Q: The target is a Roadblock/LAMTOR2 domain-containing protein from unclassified Nitrososphaerota.

Target sequence: MASKIENLEYVCKKIMDVDPTIRFVGVVNGKGKLIEGGPKQGVKPLVDQKESEMVLMEIALMARLRREHDIHLGPVNFTVSHREKVVLMTFPAGNDTIYVSATKEIDLGKVPFNISQILSSDIKK

Starting 90-residue minibinder: MSLEDQVIAQAFVKVREVLESKEFSKMKELKVKAELSNGKIVDVGIVVYRNLKGEPRAFIMIARSEDVPSGLFEFDEKEIKEQIEKVDKQ

Folding the sequences together gives this model.
């Protein structure tokens, strides 16, 4: 619980640098609030604030529901929503969720695994 | 009673109905509109389910409005009982 915020800022910056397709990196808590991170400099949001808050709450809800099956399926490493306009990824981080959006050119065979590796080495420590 | 508390109380009228229903199986999703004491309407999403141990859980998703901040609220079995008791006393 202690100093998670300091580590999270560093982790968000590190994830932002993984690939040029990344548009947004943030940390969403269990109440669906963005507690760290934001868009890459110069990137315009696709949705307004009201809609973005709904998206974040939906992310928190789904993450919590998915944990129900961790005992038998193991924890989620990541999820991907491949949309016509954007690729959205989520990565569990304790009771929080790392939310990453990217353009469609992202290499999904590589980038989500690279992000997962950052999280397993930097958050668990 | 705060405006947020009014939203949660109205949501829990529905949560109680779901948990008392003999047709409730594992999970139910609802949308309701909470009417506040100031006459304003707040959109609310509700998920009620039973976990693998059979314990009830509730999520209340409050949409942003002028008077109530948005947020997702989780209630475990004890908290559900407490909220239903408040509703029953009204």
């Amino acid at each position: 619980m202690a100093s998670k915020i300091e580590n999270l800022e560093y982790v968000c910056k590190k994830i932002m640098d993984v690939d040029p397709t990344i548009r947004f990196v943030g940390v969403v808590n269990g109440k669906g609030k963005l507690i760290e991170g934001g868009p890459k400099q110069g990137v315009k949001p696709l949705v307004d604030q009201k809609e973005s808050e709904m998206v974040l709450m939906e992310i928190a809800l789904m993450a919590r529901l998915r944990r129900e099956h961790d005992i038998h399926l193991g924890p989620v490493n990541f999820t991907v929503s491949h949309r016509e306009k954007v690729v959205l990824m989520t990565f569990p981080a304790g009771n929080d969720t790392i939310y990453v959006s990217a353009t469609k050119e992202i290499d999904l065979g590589k980038v989500p695994f690279n992000i997962s590796q950052i999280l397993s080495s930097d958050i668990k420590k | 009673m705060s405006l947020e508390d009014q939203v949660i109380a109205q949501a829990f009228v529905k949560v109680r109905e779901v948990l008392e229903s003999k047709e409730f199986s594992k999970m139910k999703e609802l949308k309701v509109k909470a009417e506040l004491s100031n006459g304003k309407i707040v959109d609310v999403g509700i998920v009620v389910y039973r976990n693998l141990k059979g314990e009830p859980r509730a999520f209340i998703m409050i949409a942003r409005s002028e008077d109530v901040p948005s947020g997702l609220f989780e209630f475990d079995e004890k908290e559900i009982k407490e909220q239903i008791e408040k509703v029953d006393k009204q």

What is the site like?

A: It is mostly helical. The target's Met54, Met57, Ala60, Leu61 and Leu65 form a nonpolar patch among Lys50, Glu53, Glu58, Arg64, Glu68 and His69, with Lys31 and Lys33 on a nearby loop. The binder meets it with strands and loops. All structures and rankings here come from computation, not from measurements of binding.

Q: What do the binder changes Ile41Glu, Tyr49Lys and Arg64Gly do?

A: On strand 2, Ile41 has no stable contact and Tyr49 rests against target Leu65 and Glu68; the binder's loop Arg64 pairs with target Glu53. The design ranks about level with the start, which stays. Lys49 retains the leucine contact and forms a salt bridge with target Glu68, while Gly64 gives up a bridge, so gains and losses may cancel.

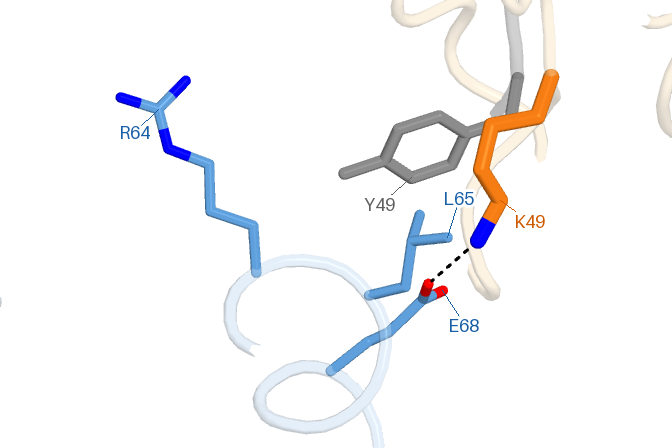
Tyr49Lys, with the old side chain gray, the new one orange, and target Arg64, Leu65 and Glu68 blue. Only one of the repeated predictions is pictured each time, with dashes for its possible hydrogen bonds; the text goes by what most predictions agree on, which may be fewer bonds.

Q: What about Asn51Ala, Ala63Trp and Arg64His?

A: Asn51 on strand 2 grazes target Glu68, Ala63 on strand 3 grazes target Met54, and binder Arg64 bridges to target Glu53. This ranks worse. No reliable placement emerges, so contacts cannot explain it, though tryptophan may be too bulky here.

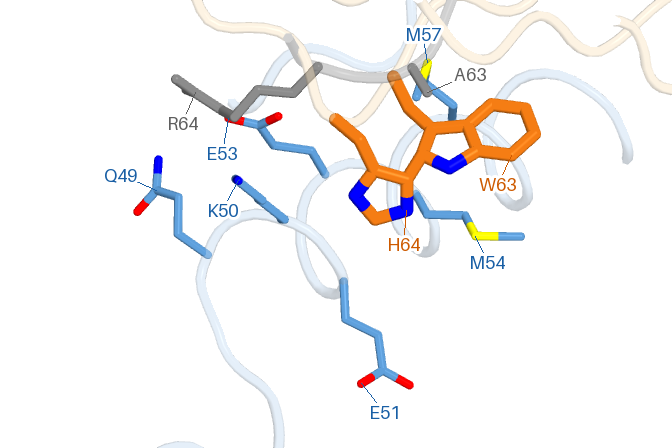
Arg64His and Ala63Trp near target Lys50, Glu53, Met54 and Met57.

Q: And Met61Leu with Leu72Phe?

A: Met61 on strand 3 touches target Met54, Met57 and Glu58. Leu72 on strand 4 lies against target Lys31, Met57, Ala60 and Leu61, sharing a backbone hydrogen bond with that lysine. The ranking hardly moves, and neither change is kept. Binder Leu61 touches both methionines, and Phe72 keeps its neighbors without the hydrogen bond, suggesting similar nonpolar coverage.

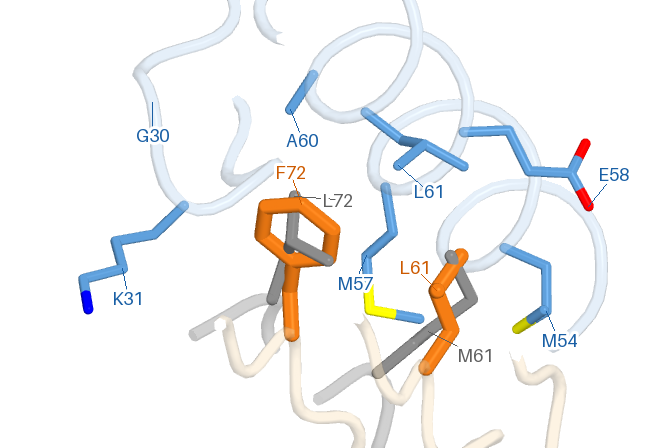
Leu72Phe and Met61Leu among target Lys31, Met54, Met57, Ala60 and Leu61.

Q: How do Met61Tyr, Ala63Val and Glu74Lys fare?

A: Met61 covers the target's methionines, Ala63 brushes one, and Glu74 on strand 4 pairs with target Arg64. The design ranks far worse, with no dependable pose. Lys74 may repel the arginine, or Tyr61 may crowd the patch.

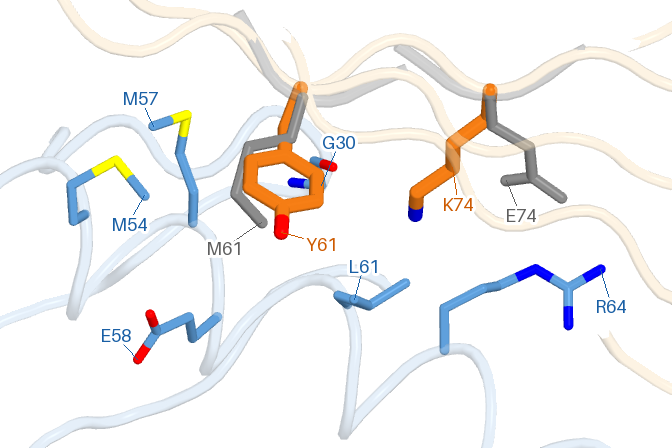
Met61Tyr and Glu74Lys overlaid on the earlier pose, near target Met54, Met57, Glu58 and Arg64.

Q: What happens with Tyr49Arg and Ala63Asn?

A: Tyr49 leans on target Leu65 and Glu68, while Ala63 just reaches target Met54. The pair ranks better and becomes the best design so far. Arg49 still touches target Leu65 and adds a salt bridge to Glu68; Asn63 only skims the methionines. Arginine's long stem and positive tip plausibly suit this mixed edge, although lysine makes the same bridge in a design that only ties.

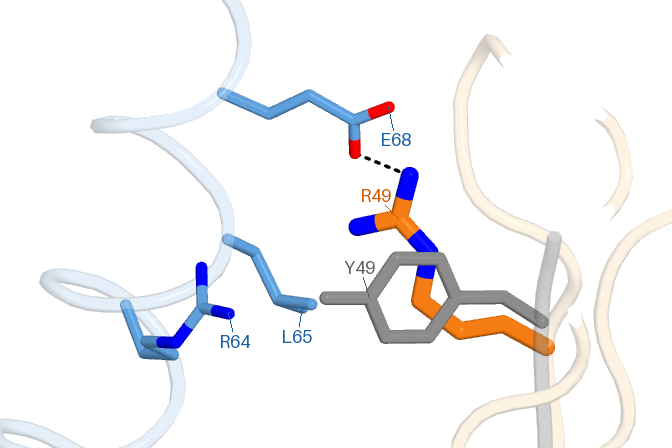
Tyr49Arg beside target Arg64, Leu65 and Glu68.

Q: From there, what about Val32Ala and Pro69Glu?

A: Neither Val32 on strand 1 nor Pro69 in a loop holds a lasting contact. This design ranks better, and both changes carry forward. Ala32 stays off the interface, while Glu69 forms a salt bridge with target Lys33, the likelier source of the gain.

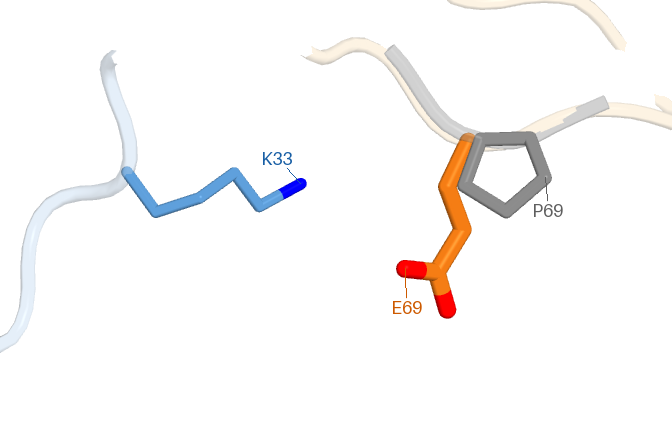
Pro69Glu beside target Lys33.

Q: What do Glu69Gln and Ser70Ala do?

A: Glu69 pairs with target Lys33, and its loop neighbor Ser70 touches target Met57 and hydrogen-bonds to Glu53 and, through backbone, Lys33. The result ranks worse. Gln69 reduces the salt bridge to a hydrogen bond, and Ala70 lacks the hydroxyl for target Glu53. Either loss could be responsible.

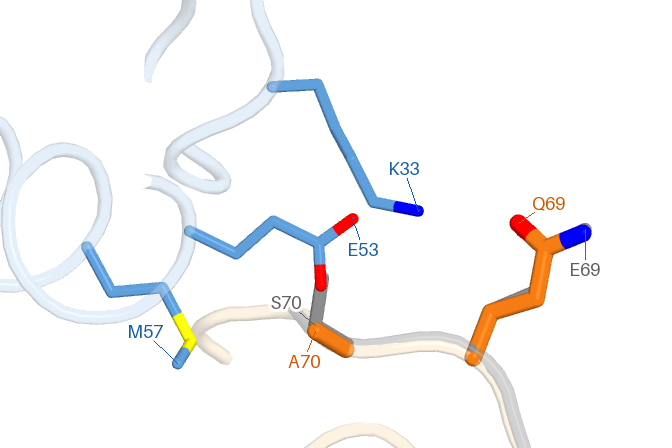
Ser70Ala and Glu69Gln with target Lys33, Glu53 and Met57.

Q: And Phe59Leu with Gly71Arg?

A: Phe59 on strand 3 spans target Leu61, Arg64 and Leu65, and Gly71 on strand 4 lightly meets target Lys31 and Met57. The design ranks far worse and cannot be placed with confidence. Leucine may cover less than the ring, or arginine may not fit where glycine sits.

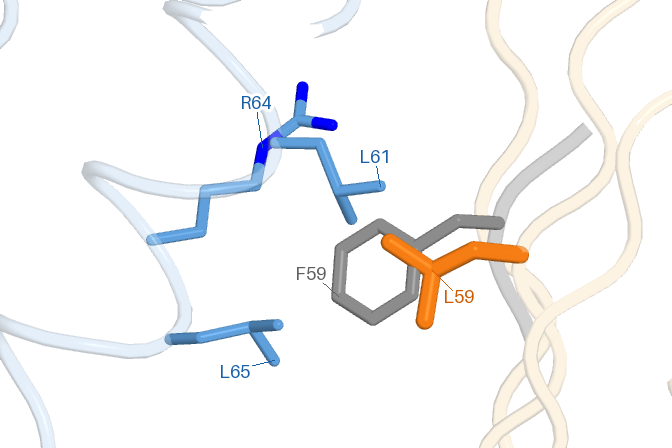
Phe59Leu with target Leu61, Arg64 and Leu65.

Q: How about Asn51Asp, Leu52Ala and Arg64Lys?

A: Asn51 skims target Glu68. Loop residue Leu52 contacts target Glu68 and His69, with a backbone hydrogen bond to the former, and binder Arg64 bridges to target Glu53. Together the changes rank far worse. Ala52 loses nearly all that contact, and Lys64 touches its partner without a bridge. Asp51 also puts an acid near target Glu68, so each may contribute.

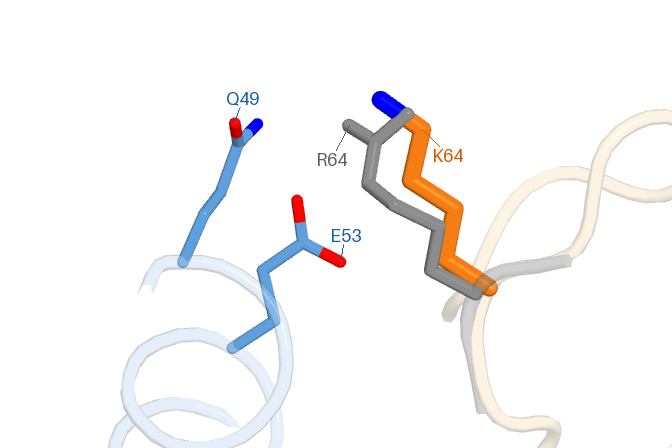
Arg64Lys near target Gln49 and Glu53.

Q: What comes of Ser70Ala and Leu72Lys?

A: Ser70 hydrogen-bonds to target Glu53, and Leu72 nestles among target Lys31, Ala60 and Leu61. This ranks far worse, leaving the pose uncertain. A positive charge in a largely nonpolar spot beside another lysine is probably costly, as the missing hydroxyl may be.

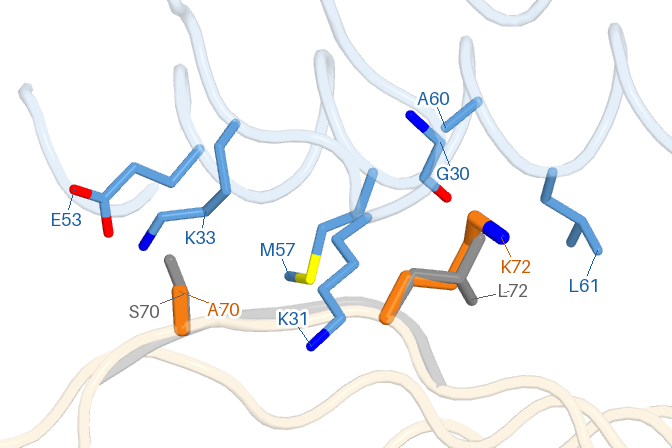
Leu72Lys and Ser70Ala overlaid on the earlier pose, near target Lys31, Glu53, Ala60 and Leu61.

Q: What about Glu4Lys, Met61Leu and Phe73Glu?

A: Glu4 on helix 1 has no regular partner, Met61 now touches target Met57, and Phe73 on strand 4 grazes target Lys31. The design ranks better, so all three are kept. Binder Leu61 preserves the methionine contact, and Glu73 bridges to target Lys31. That pairing is the likeliest benefit, since Lys4 brings a like charge near the same lysine.

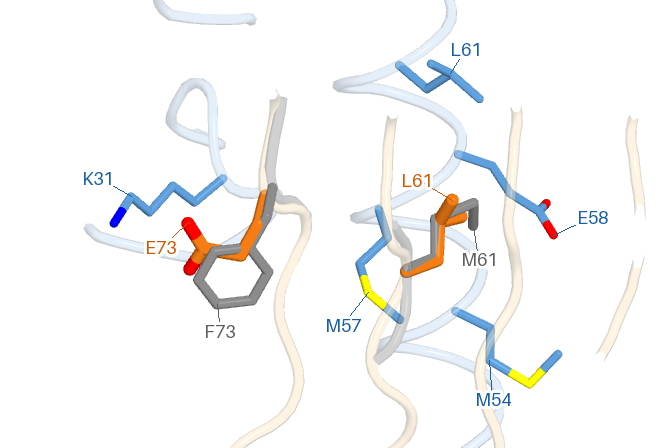
Met61Leu and Phe73Glu with target Lys31, Met54, Met57 and Glu58.

Q: And Ala9Arg, Phe12Met and Gly45Lys?

A: Ala9 and Phe12 on helix 1 and Gly45 on strand 2 make no consistent contact. The ranking is essentially unchanged, and the best design so far stands. The helix positions remain uninvolved, while Lys45 reaches target Met54 and bridges to Glu58. Binder Leu52 loses its packing against target Glu68, possibly offsetting this.

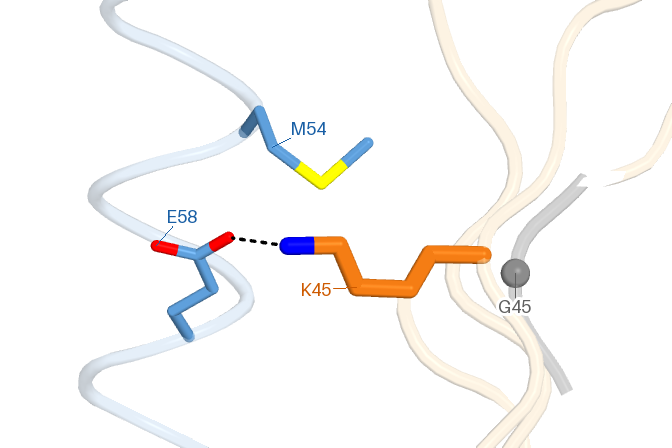
Gly45Lys beside target Met54 and Glu58.

Q: What if Phe12Met and Gly45Lys come with Arg64Gly?

A: Phe12 and Gly45 lack partners, while binder Arg64 touches target Gln49 and pairs with Glu53. This combination ranks better and is carried forward. Lys45 again engages target Met54 and Glu58, binder Leu61 gains contact with both, and Gly64 makes a backbone hydrogen bond to target Lys50. Glycine may let the loop settle in this setting, but Ala9Arg is also absent, so its effect is not isolated.

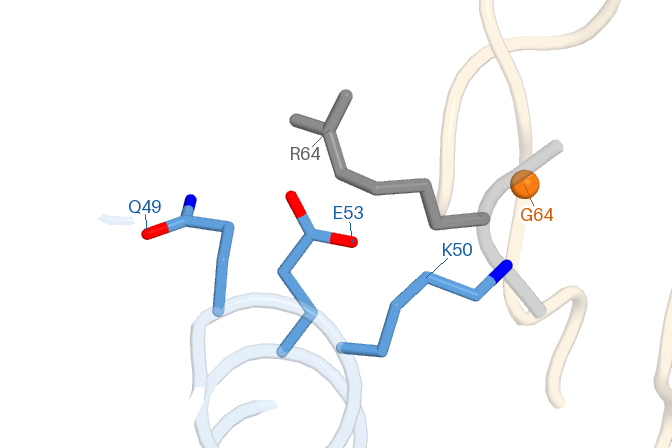
Arg64Gly near target Gln49, Lys50 and Glu53.

Q: How do Leu61Thr and Asn63Ile fare?

A: Binder Leu61 covers target Met54, Met57 and Glu58; Asn63 touches target Met54 and has a backbone hydrogen bond to Lys50. The design ranks far worse. Thr61 reaches only target Met57, and although Ile63 rests on target Lys50 and Met54, the backbone bonds to that lysine disappear. Thinner packing and a shifted loop are plausible causes.

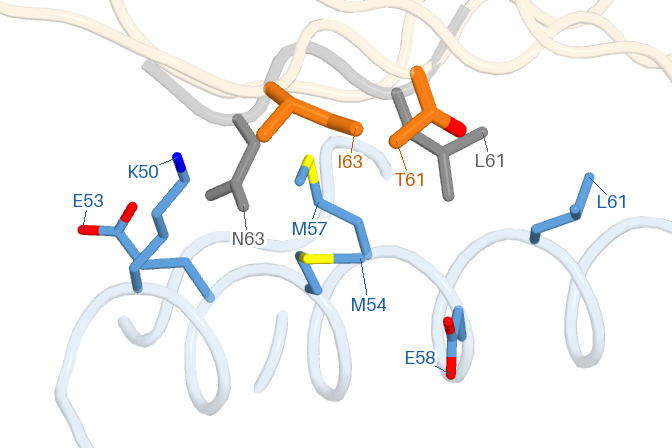
Asn63Ile and Leu61Thr with target Lys50, Met54, Met57 and Glu58.

Q: What about Lys45Thr and Asn63Gln?

A: Both old residues touch target Met54, with Lys45 bridging to target Glu58 and Asn63 bonding to target Lys50. This one ranks worse. Thr45 only brushes the methionine, and Gln63 keeps its packing without the hydrogen bond. Losing those polar links probably matters.

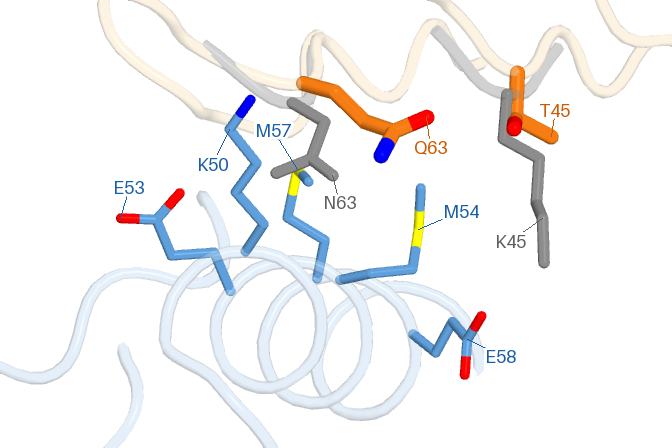
Asn63Gln and Lys45Thr near target Lys50, Met54 and Glu58.

Q: And Arg49Pro, Phe59Ile and Ile62Leu?

A: Arg49 meets target Leu65 and Glu68, Phe59 spans target Leu61, Arg64 and Leu65, and Ile62 on strand 3 grazes target Met57. The trio ranks far worse. Pro49 loses the salt bridge, though binder Arg57 takes it over; Ile59 reaches only target Leu61; Leu62 remains marginal. Reduced coverage may hurt, and proline may distort the strand.

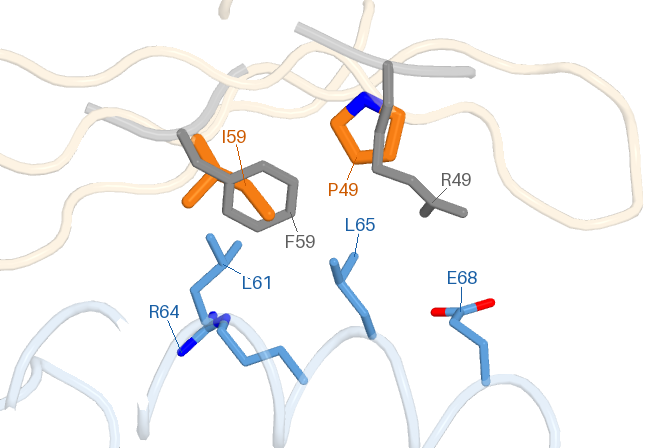
Phe59Ile and Arg49Pro with target Leu61, Arg64, Leu65 and Glu68.

Q: What do Lys4Glu, Glu69Ser and Leu72Phe do?

A: Lys4 lies near target Lys31, Glu69 pairs with target Lys33, and Leu72 sits against target Lys31, Ala60 and Leu61. The design ranks far worse. Glu4 has no firm contact, Phe72 keeps leucine's contacts, and Ser69 loses the bridge. That loss is the clearest suspect, consistent with the Glu69Gln design, but may not explain the whole drop.

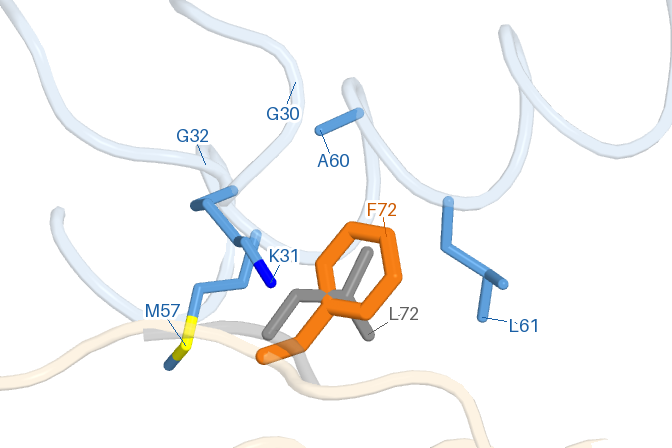
Leu72Phe among target Lys31, Met57, Ala60 and Leu61.

Q: How about Ser70Met and Gly71Arg?

A: Ser70 bonds to target Glu53 and touches Met57, while Gly71 skims target Lys31 and Met57. The pair ranks far worse, without a trustworthy pose. Both designs containing Arg71 end this way, suggesting little room there, though neither tests it alone.

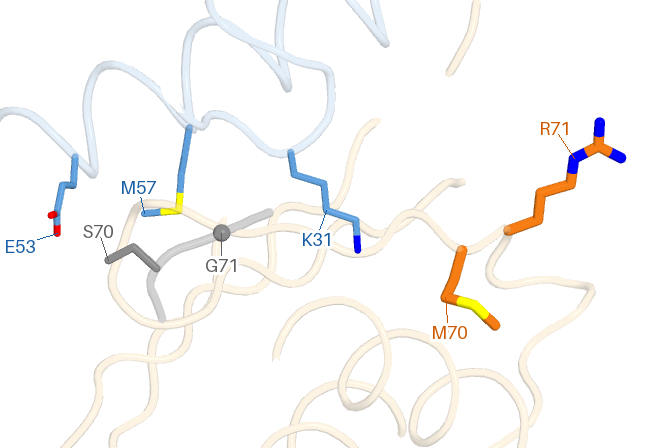
Ser70Met and Gly71Arg overlaid on the earlier pose, near target Lys31, Glu53 and Met57.

Q: Which design is best overall?

A: The one carrying Glu4Lys, Phe12Met, Val32Ala, Gly45Lys, Tyr49Arg, Met61Leu, Ala63Asn, Arg64Gly, Pro69Glu and Phe73Glu. It ranks far better than the start, and its interface is confidently predicted.

Final sequence: MSLKDQVIAQAMVKVREVLESKEFSKMKELKAKAELSNGKIVDVKIVVRRNLKGEPRAFILINGSEDVESGLEEFDEKEIKEQIEKVDKQ

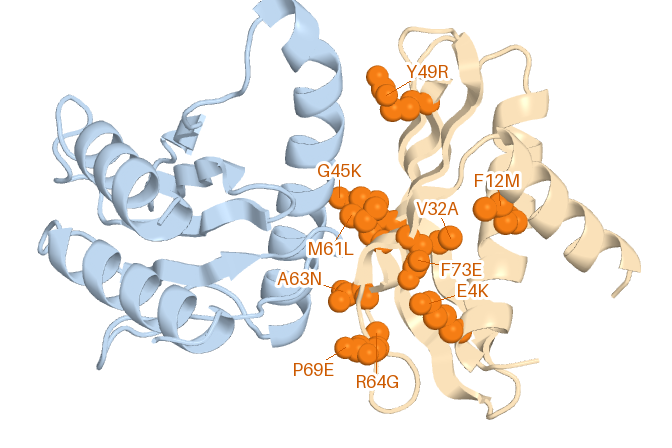
The whole final complex, with the target pale blue, the binder pale orange, and side chains that differ from the start as orange spheres.

Q: What does this target want from a binder?

A: The predictions favor a nonpolar center ringed by complementary charges, although the changes come in groups, so individual roles are inferred. In the center, binder Phe59 covers target Leu61 and Leu65, binder Leu61 covers target Met54 and Met57, and binder Leu72 sits by target Ala60 while bonding to the Lys31 backbone. Methionine at binder position 61 also appears acceptable.

Around the rim, they favor positive binder residues at 45 and 49, facing target Glu58 and Glu68, and glutamates at 69, 73 and 74, facing target Lys33, Lys31 and Arg64. Binder Leu52 covers the edge at target His69, binder Asn63 and Gly64 make backbone bonds to target Lys50, and binder Ser70 offers a hydroxyl to target Glu53.

On the binder, the predictions disfavor designs that shrink Phe59 or Leu52, put threonine or tyrosine at 61, add bulk at 63, 70 or 71, place lysine at 72 or proline at 49, or remove the acid at 69 or 74.